Variants of an antibody Fv against a cyanovirin-N homolog

The target was the cyanovirin-N homolog from the truffle Tuber borchii.

Target sequence: MSYADSSRNAVLTNGGRTLRAECRNADGNWVTSELDLDTCIGNPNGFLGWGMQNFSHSSEDIKLEEGGRKLTCRPKTVDGGFRERQGIDLNRIQNVNGRLVFQ

Starting Fv: VH: EVQLVQSGAEVKKPGASVKVSCKASGYNIIKYGHHWVRQAPGQGLEWIGGIILGFGITFYRRKFQGRVTMTADTSTSTVYMELSSLRSEDTAVYYCARDRGNSLDFAYWGQGTLVTVSS VL: DVQVTQSPSSLSASVGDRVTITCRSSESLLTWDGHNLLSWYLHKPGKAPQLLIYEGSNRASGVPDRFSGSGSGTDFTLTISSLQPEDFATYYCQQLFFGPWTFGQGTKVEIK

Modelled complex:
Amino acid sequence: MSYADSSRNAVLTNGGRTLRAECRNADGNWVTSELDLDTCIGNPNGFLGWGMQNFSHSSEDIKLEEGGRKLTCRPKTVDGGFRERQGIDLNRIQNVNGRLVFQ
Amino acid sequence: EVQLVQSGAEVKKPGASVKVSCKASGYNIIKYGHHWVRQAPGQGLEWIGGIILGFGITFYRRKFQGRVTMTADTSTSTVYMELSSLRSEDTAVYYCARDRGNSLDFAYWGQGTLVTVSS
Amino acid sequence: DVQVTQSPSSLSASVGDRVTITCRSSESLLTWDGHNLLSWYLHKPGKAPQLLIYEGSNRASGVPDRFSGSGSGTDFTLTISSLQPEDFATYYCQQLFFGPWTFGQGTKVEIK
Repeated sequence: MSYADSSRNAVLTNGGRTLRAECRNADGNWVTSELDLDTCIGNPNGFLGWGMQNFSHSSEDIKLEEGGRKLTCRPKTVDGGFRERQGIDLNRIQNVNGRLVFQ
Repeated sequence: EVQLVQSGAEVKKPGASVKVSCKASGYNIIKYGHHWVRQAPGQGLEWIGGIILGFGITFYRRKFQGRVTMTADTSTSTVYMELSSLRSEDTAVYYCARDRGNSLDFAYWGQGTLVTVSS
Repeated sequence: DVQVTQSPSSLSASVGDRVTITCRSSESLLTWDGHNLLSWYLHKPGKAPQLLIYEGSNRASGVPDRFSGSGSGTDFTLTISSLQPEDFATYYCQQLFFGPWTFGQGTKVEIK
């Protein structure tokens, strides 16, 4: 399950930290919704992880891939380098009645 | 040689706070993530949170959010965990741990600090 | 929270026995580029935990060859090929992909 199953036109804004999409609500209408991914994704040391924060502060070249189903970037490692491009499946972001939510 | 040496055992009353120190030697604490893990009597290991000085971030398990603060002092190479509003269920051995630098696993551990919260 | 469940919860074994402990995650721990974010630790009363296996299958520095890790995604196994007296301990897996970073409930390996 992913927000992408019932949403369209997903893009990243604010340098890659914000997910924006048109989400279908319960009435069948398309509603623009945003979610600040820095509230739910982190980069503790070169891997992206859910339930953490502020991944964008230590990541470069942030992209949406696979029709908005994956977030990818080059995350920093704490020792001063970068890890090869990492991705995380956005399967923890849901469309709840036209609103993007982290679950 | 990498070492993490923690402060001594503490006895506290409910409602008090405790601040546990973890003095690091043999490396630069800015270049590694540091984490705190506890084990209550008869229980398994529980991750509390971590501090990543090089990124300027902390992150806490939600159940401790608002009660825990993790800080560091680079001049003394020491990381700290402060837990407030103590309850009897906070009685545990508290460990500091350091990641491996190029992965997330907890490669080095302090000796543990027993915190007892008694009514 | 993502659960990691160990099996068995405890076992009794003799020196020289082959011991197998499993860890099952409710979600896949495999990263985009093929890393399994799961670690195994050994813990004895009164001592700090000790890292044995990182990223599913890599032996940590100084860990004897009798310890091996295998598996991927949701199912992981720690194997001790020939149990030694110092191996009687509680073993924990930990997932490092989903905050909060959860440990398994532990597997106590006791001398028979």

The site lay mostly in loops. One stretch, from N43 to N54, presented the nonpolar side chains of P44, F47, W50 and M52. Another ran from K76 to D79, with R83 beyond it, and strand residues such as K70, T72, Q86 and I88 added to the surface.

Binder residues are marked VH or VL, and unmarked residues belong to the target. Numbering is sequential along each chain and follows no antibody scheme. All structures and effects on binding were computed, and none was measured.

1. The first change was VH G101→K, in CDR-H3, where the glycine had formed a backbone hydrogen bond to N45. The variant scored far above the starting design and became the baseline. The lysine only grazed D79, and the bond to N45 was gone. Next to it, VH N102 gained a hydrogen bond and close contact with T77, while VH F59 left M52. A positive charge near the acidic D79 may have helped, and replacing a flexible glycine may have steadied the loop, but so faint a direct contact does not fully explain so large a gain.

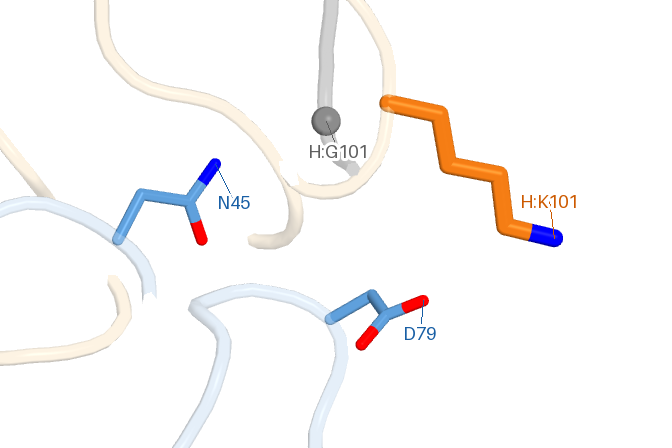
VH G101→K beside target N45 and D79, with the old side chain in gray, the new one in orange and target residues in blue. Only one of the repeated predictions is pictured each time, with dashes for its possible hydrogen bonds; some don't hold up in repeat predictions, and the text doesn't count them.

2. This variant combined VH S103→P and VH L104→N in CDR-H3 with VL H35→Y in CDR-L1. The serine backbone had bonded to N45, the leucine had rested against P44, N45 and F47, and the histidine had touched F47. Predicted affinity fell sharply, and the baseline was kept. Proline and tyrosine both met F47, while the asparagine hydrogen-bonded to N45 and stayed on P44 but no longer reached F47. The serine's backbone bond was lost, as were the contacts of VH N102 with T77. Proline has no backbone NH to donate and asparagine is a poor partner for an aromatic ring, so either could have been costly, though neither was tested alone.

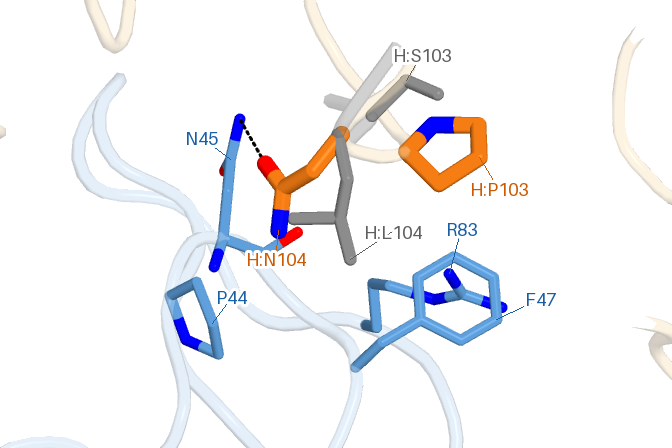
VH L104→N and VH S103→P with target P44, N45, F47 and R83.

3. VH F55→W in CDR-H2 was tried with VH N102→D and VH L104→P. The phenylalanine had sat among N43, S58, K76, T77 and V78. The asparagine had bonded to T77 and, through its backbone, to R83, and the leucine had covered P44, N45 and F47. The variant came out about level in the prediction and was not adopted. Tryptophan and proline each kept their predecessor's partners, whereas the aspartate lost T77 and lay near the like charge of D79. Other nonpolar side chains thus seemed tolerable at VH 55 and VH 104, although gains and losses could have cancelled.

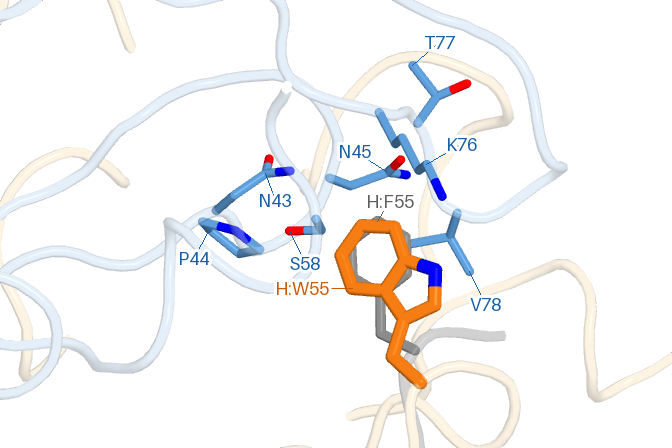
VH F55→W among target N43, S58, K76, T77 and V78.

4. VH N102→D was then made alone, again replacing the asparagine that bonded to T77 and R83. It was probably disfavored by the calculation, and the baseline stood. This time the aspartate kept both bonds, and VH K101 formed a salt bridge with D79, while VL W32 lost touch with T72. The new carboxylate again sat close to D79, so repulsion between the two acids was a plausible cost.

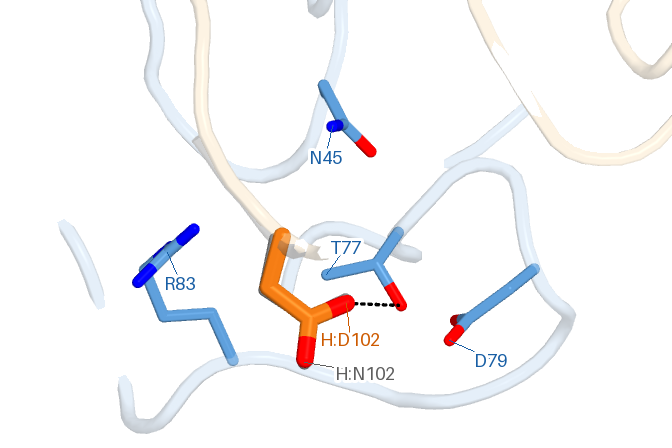
VH N102→D with target N45, T77, D79 and R83.

5. VH F55→S put a small polar residue in place of the ring that lay against N43, S58, K76, T77 and V78. The variant scored far below the baseline and was set aside. Serine made no lasting contact with the target, and VH N102 also lost its hold on T77 and R83. A few contacts appeared elsewhere, including the salt bridge from VH K101 to D79. The ring probably mattered because it filled the space between two target loops, which a serine is too short to span.

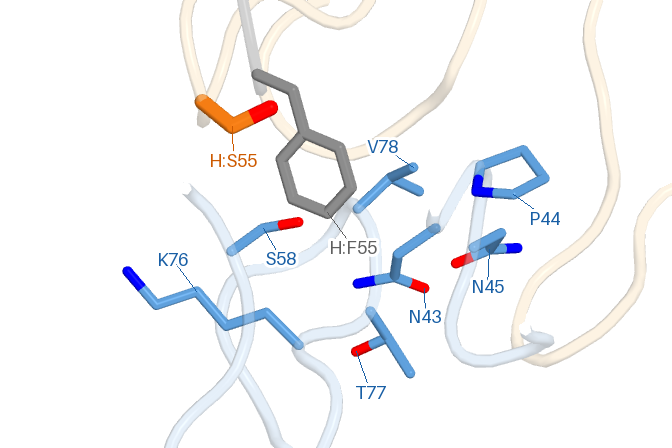
VH F55→S with target N43, S58, K76, T77 and V78.

6. In CDR-L3, VL F97→Y added a hydroxyl to a residue that touched G49 and I88 and shared a backbone hydrogen bond with W50. The change was predicted to impair binding, though with some doubt, and was not kept. Tyrosine preserved those contacts and added L48, while VH N102 switched its hydrogen bond from T77 to D79. The contacts gave no clear reason for a loss. One possibility is that the hydroxyl shed water in nonpolar surroundings without finding a new partner.

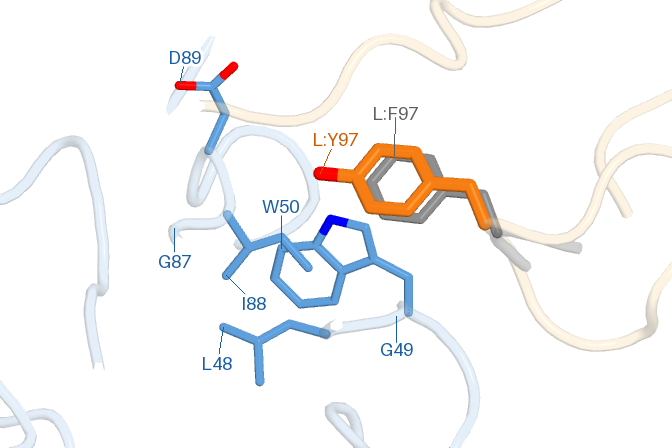
VL F97→Y beside target L48, G49, W50 and I88.

7. VH I52→W and VH F55→V in CDR-H2 were combined with VL D33→Q in CDR-L1. The isoleucine had touched P44 and V78, the phenylalanine had spanned N43, S58 and K76 to V78, and the aspartate had hydrogen-bonded to Q86. This variant came out behind in the prediction, leaving the baseline in place. Tryptophan added contact with N45 and a bond to the P44 backbone, and glutamine lay along Q86 and G87, bonding to the backbone of the latter. Valine, however, reached only K76 and V78, and VL L37 came away from F47. In light of variant 5, the smaller side chain at VH 55 was a likely cause, though the other changes may have contributed.

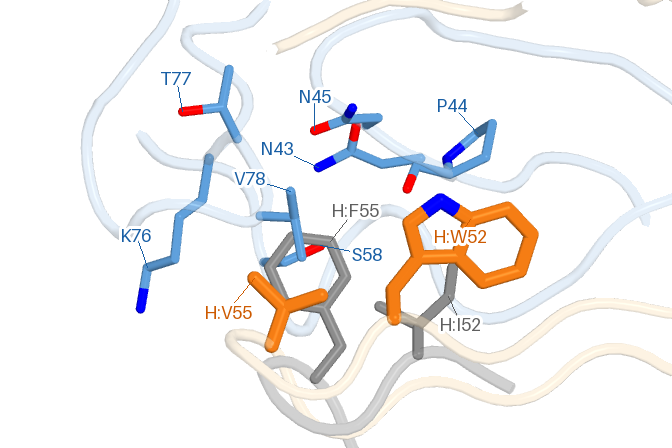
VH F55→V and VH I52→W with target N43, P44, N45, S58, K76, T77 and V78.

8. VH F55→W was next joined by VL G99→Y and VL W101→I, both in CDR-L3. The phenylalanine had occupied its place between N43 and V78, the glycine had bonded backbone to backbone with W50, and the VL tryptophan had leaned on P44 and M52. The calculation strongly disfavored the variant, and it was dropped. No reliable binding geometry emerged, so new contacts could not be assigned. Because VH F55→W had been tolerated in variant 3, suspicion fell on the VL pair. Tyrosine may have crowded a close backbone approach, or isoleucine may have left a gap where the indole had been.

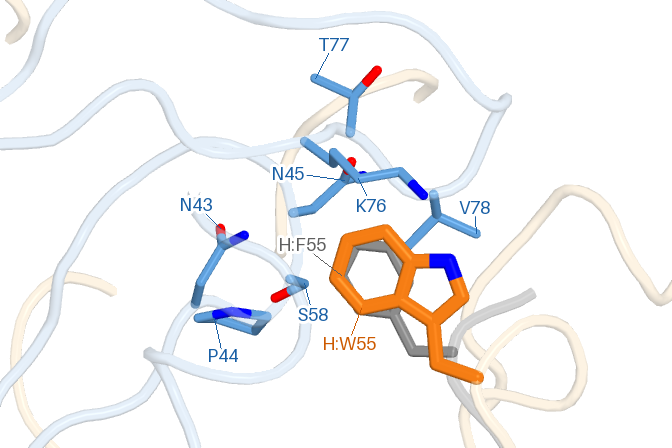
VH F55→W shown with target N43, S58, K76, T77 and V78.

9. VH D99→Q replaced a CDR-H3 aspartate that, in the baseline, only brushed N45. Predicted affinity rose, and the variant became the new baseline. The glutamine made just marginal contact with P44 and N45. Elsewhere VH F59 returned to M52, and VH N102 lost its hydrogen bond to T77. These shifts explained little. A neutral amide may simply have been easier to bury at the interface than a carboxylate with no positive partner on the target.

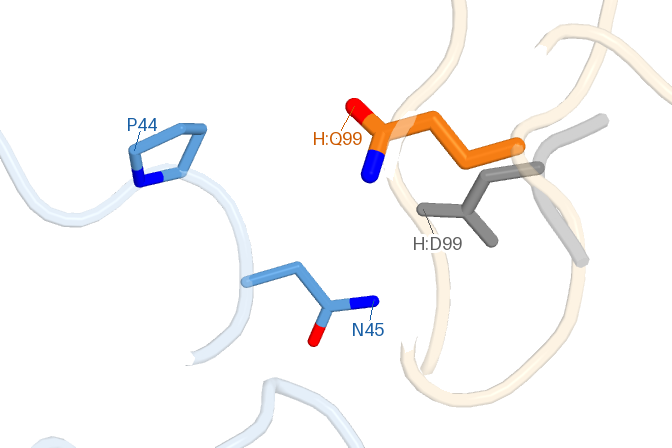
VH D99→Q near target P44 and N45.

10. VH N102→S shortened a residue that lay against T77 and bonded to R83 through its backbone. The variant scored about the same as the baseline and was not carried forward. Serine gave up T77 but kept the bond to R83. Small nonpolar contacts with F47 and L48 appeared, and the salt bridge from VL E27 to R92 disappeared. The side-chain contact with T77 therefore seemed dispensable.

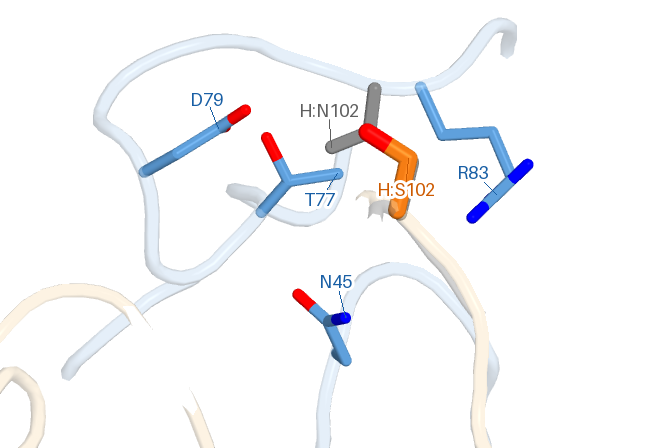
VH N102→S with target N45, T77, D79 and R83.

11. VH T58→G removed a CDR-H2 side chain at a position that scarcely reached Q53. Predicted binding was essentially unchanged, so the baseline stayed. The glycine backbone formed a hydrogen bond to Q53, but contacts with D79, R92 and K70 were lost elsewhere as others with F47 and L48 were gained. The threonine apparently contributed little, and the new bond may only have replaced one with water.

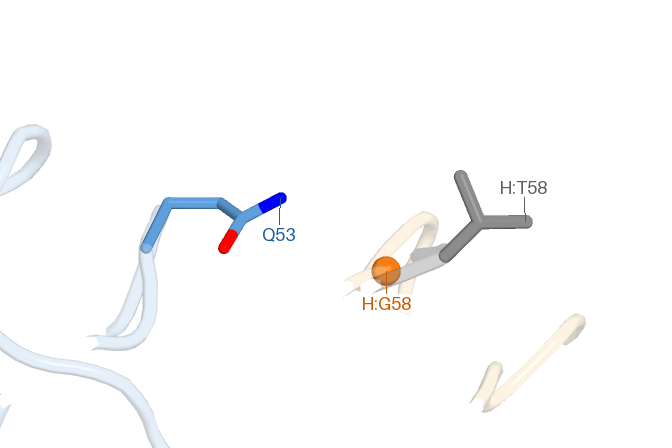
VH T58→G next to target Q53.

12. VH N102→Y was made together with VL T31→V and VL H35→R in CDR-L1. The asparagine had contacted T77 and R83, the threonine had no consistent partner in this baseline, and the histidine had touched F47. The combination was predicted to improve binding and became the baseline. Tyrosine hydrogen-bonded to D79 and retained the backbone bond to R83, and VH K101 gained a backbone bond to N45. Valine and arginine both lay against F47, although the arginine came near the like charge of R83. Fuller cover of F47 or the new bonds could have accounted for the gain, but this variant could not separate them.

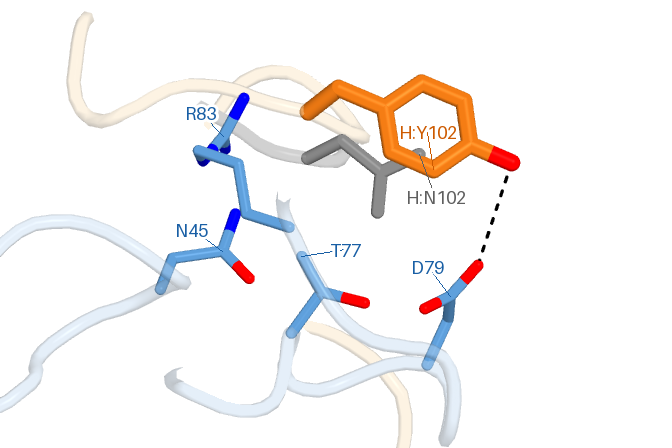
VH N102→Y with target N45, T77, D79 and R83.

13. VH Y102→S removed the ring from the residue that bonded to D79 and, by its backbone, to R83. The calculation showed no real preference, and the tyrosine was retained. Serine lost the bond to D79 and kept the one to R83. Together with variant 10, this suggested that VH 102 worked mainly through its backbone, and that the gain in variant 12 owed more to one or both VL changes.

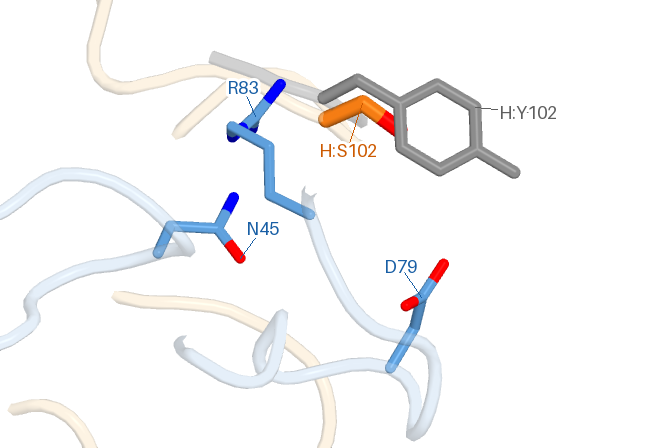
VH Y102→S with target N45, D79 and R83.

14. VH I30→T in CDR-H1 and VH I57→D in CDR-H2 were combined with VL G99→A. The first isoleucine had only skimmed V78, the second had no stable contact, and the glycine had paired with the W50 backbone. The variant came out slightly ahead in the prediction and became the baseline. Alanine kept the bond to W50 and added contact with G51 and M52. The threonine still skimmed V78, the aspartate just reached N43, Q53 and N54, and VH Q99 gained a hydrogen bond to the P44 backbone. The alanine methyl may have filled a small gap, but its share of the gain was not isolated.

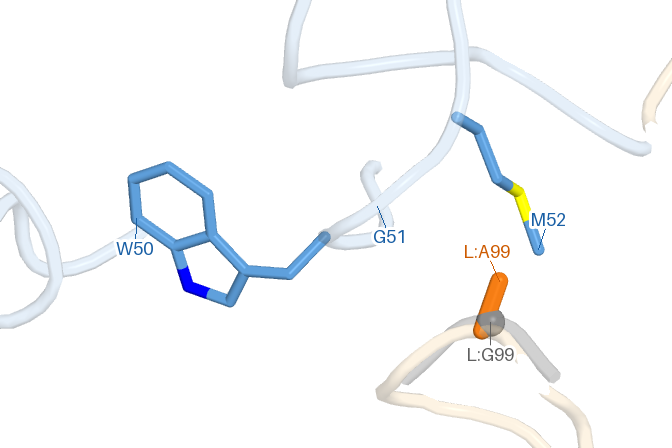
VL G99→A beside target W50, G51 and M52.

Variant 14 was the best design overall, scoring far above the start with a confidently modelled interface. It carried VH I30→T, VH I57→D, VH D99→Q, VH G101→K and VH N102→Y, together with VL T31→V, VL H35→R and VL G99→A.

Final Fv: VH: EVQLVQSGAEVKKPGASVKVSCKASGYNITKYGHHWVRQAPGQGLEWIGGIILGFGDTFYRRKFQGRVTMTADTSTSTVYMELSSLRSEDTAVYYCARQRKYSLDFAYWGQGTLVTVSS VL: DVQVTQSPSSLSASVGDRVTITCRSSESLLVWDGRNLLSWYLHKPGKAPQLLIYEGSNRASGVPDRFSGSGSGTDFTLTISSLQPEDFATYYCQQLFFAPWTFGQGTKVEIK

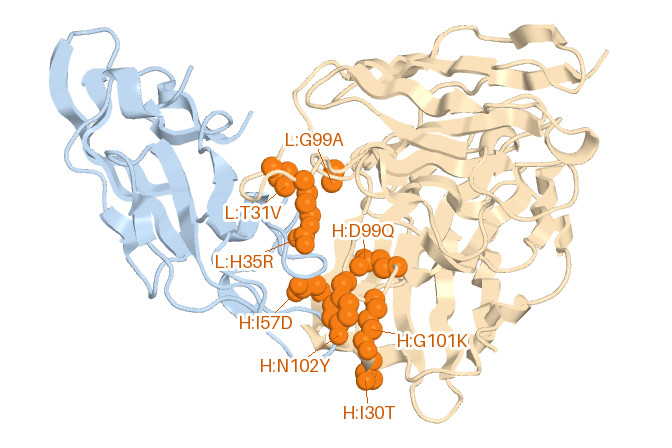
The whole final complex, with the target in pale blue, the binder in pale orange and the side chains that differ from the start as orange spheres.

The predictions favored a binder that covered this target's nonpolar loop residues and anchored itself with backbone hydrogen bonds. They called for a large aromatic ring at VH 55, between N43, S58 and K76 to V78. The leading designs also kept nonpolar side chains at VH 52, VH 104 and VL 101 around P44, and the best surrounded F47 with VH L104, VL V31, VL R35 and VL L37. Backbone bonds ran from VH 101 and VH 103 to N45, from VH 102 to R83, and from VL 97 and VL 99 to W50. Glycine or alanine suited VL 99, and phenylalanine was probably preferable to tyrosine at VL 97.

In CDR-H3, the calculation preferred lysine to glycine at VH 101, near D79, and glutamine to aspartate at VH 99. It accepted asparagine, serine or tyrosine at VH 102, but probably not aspartate. The clearest thing to avoid was a small side chain at VH 55. Proline at VH 103, a polar residue at VH 104, bulk at VL 99 and loss of the tryptophan at VL 101 were also suspect, though each was disfavored only in combination with other changes.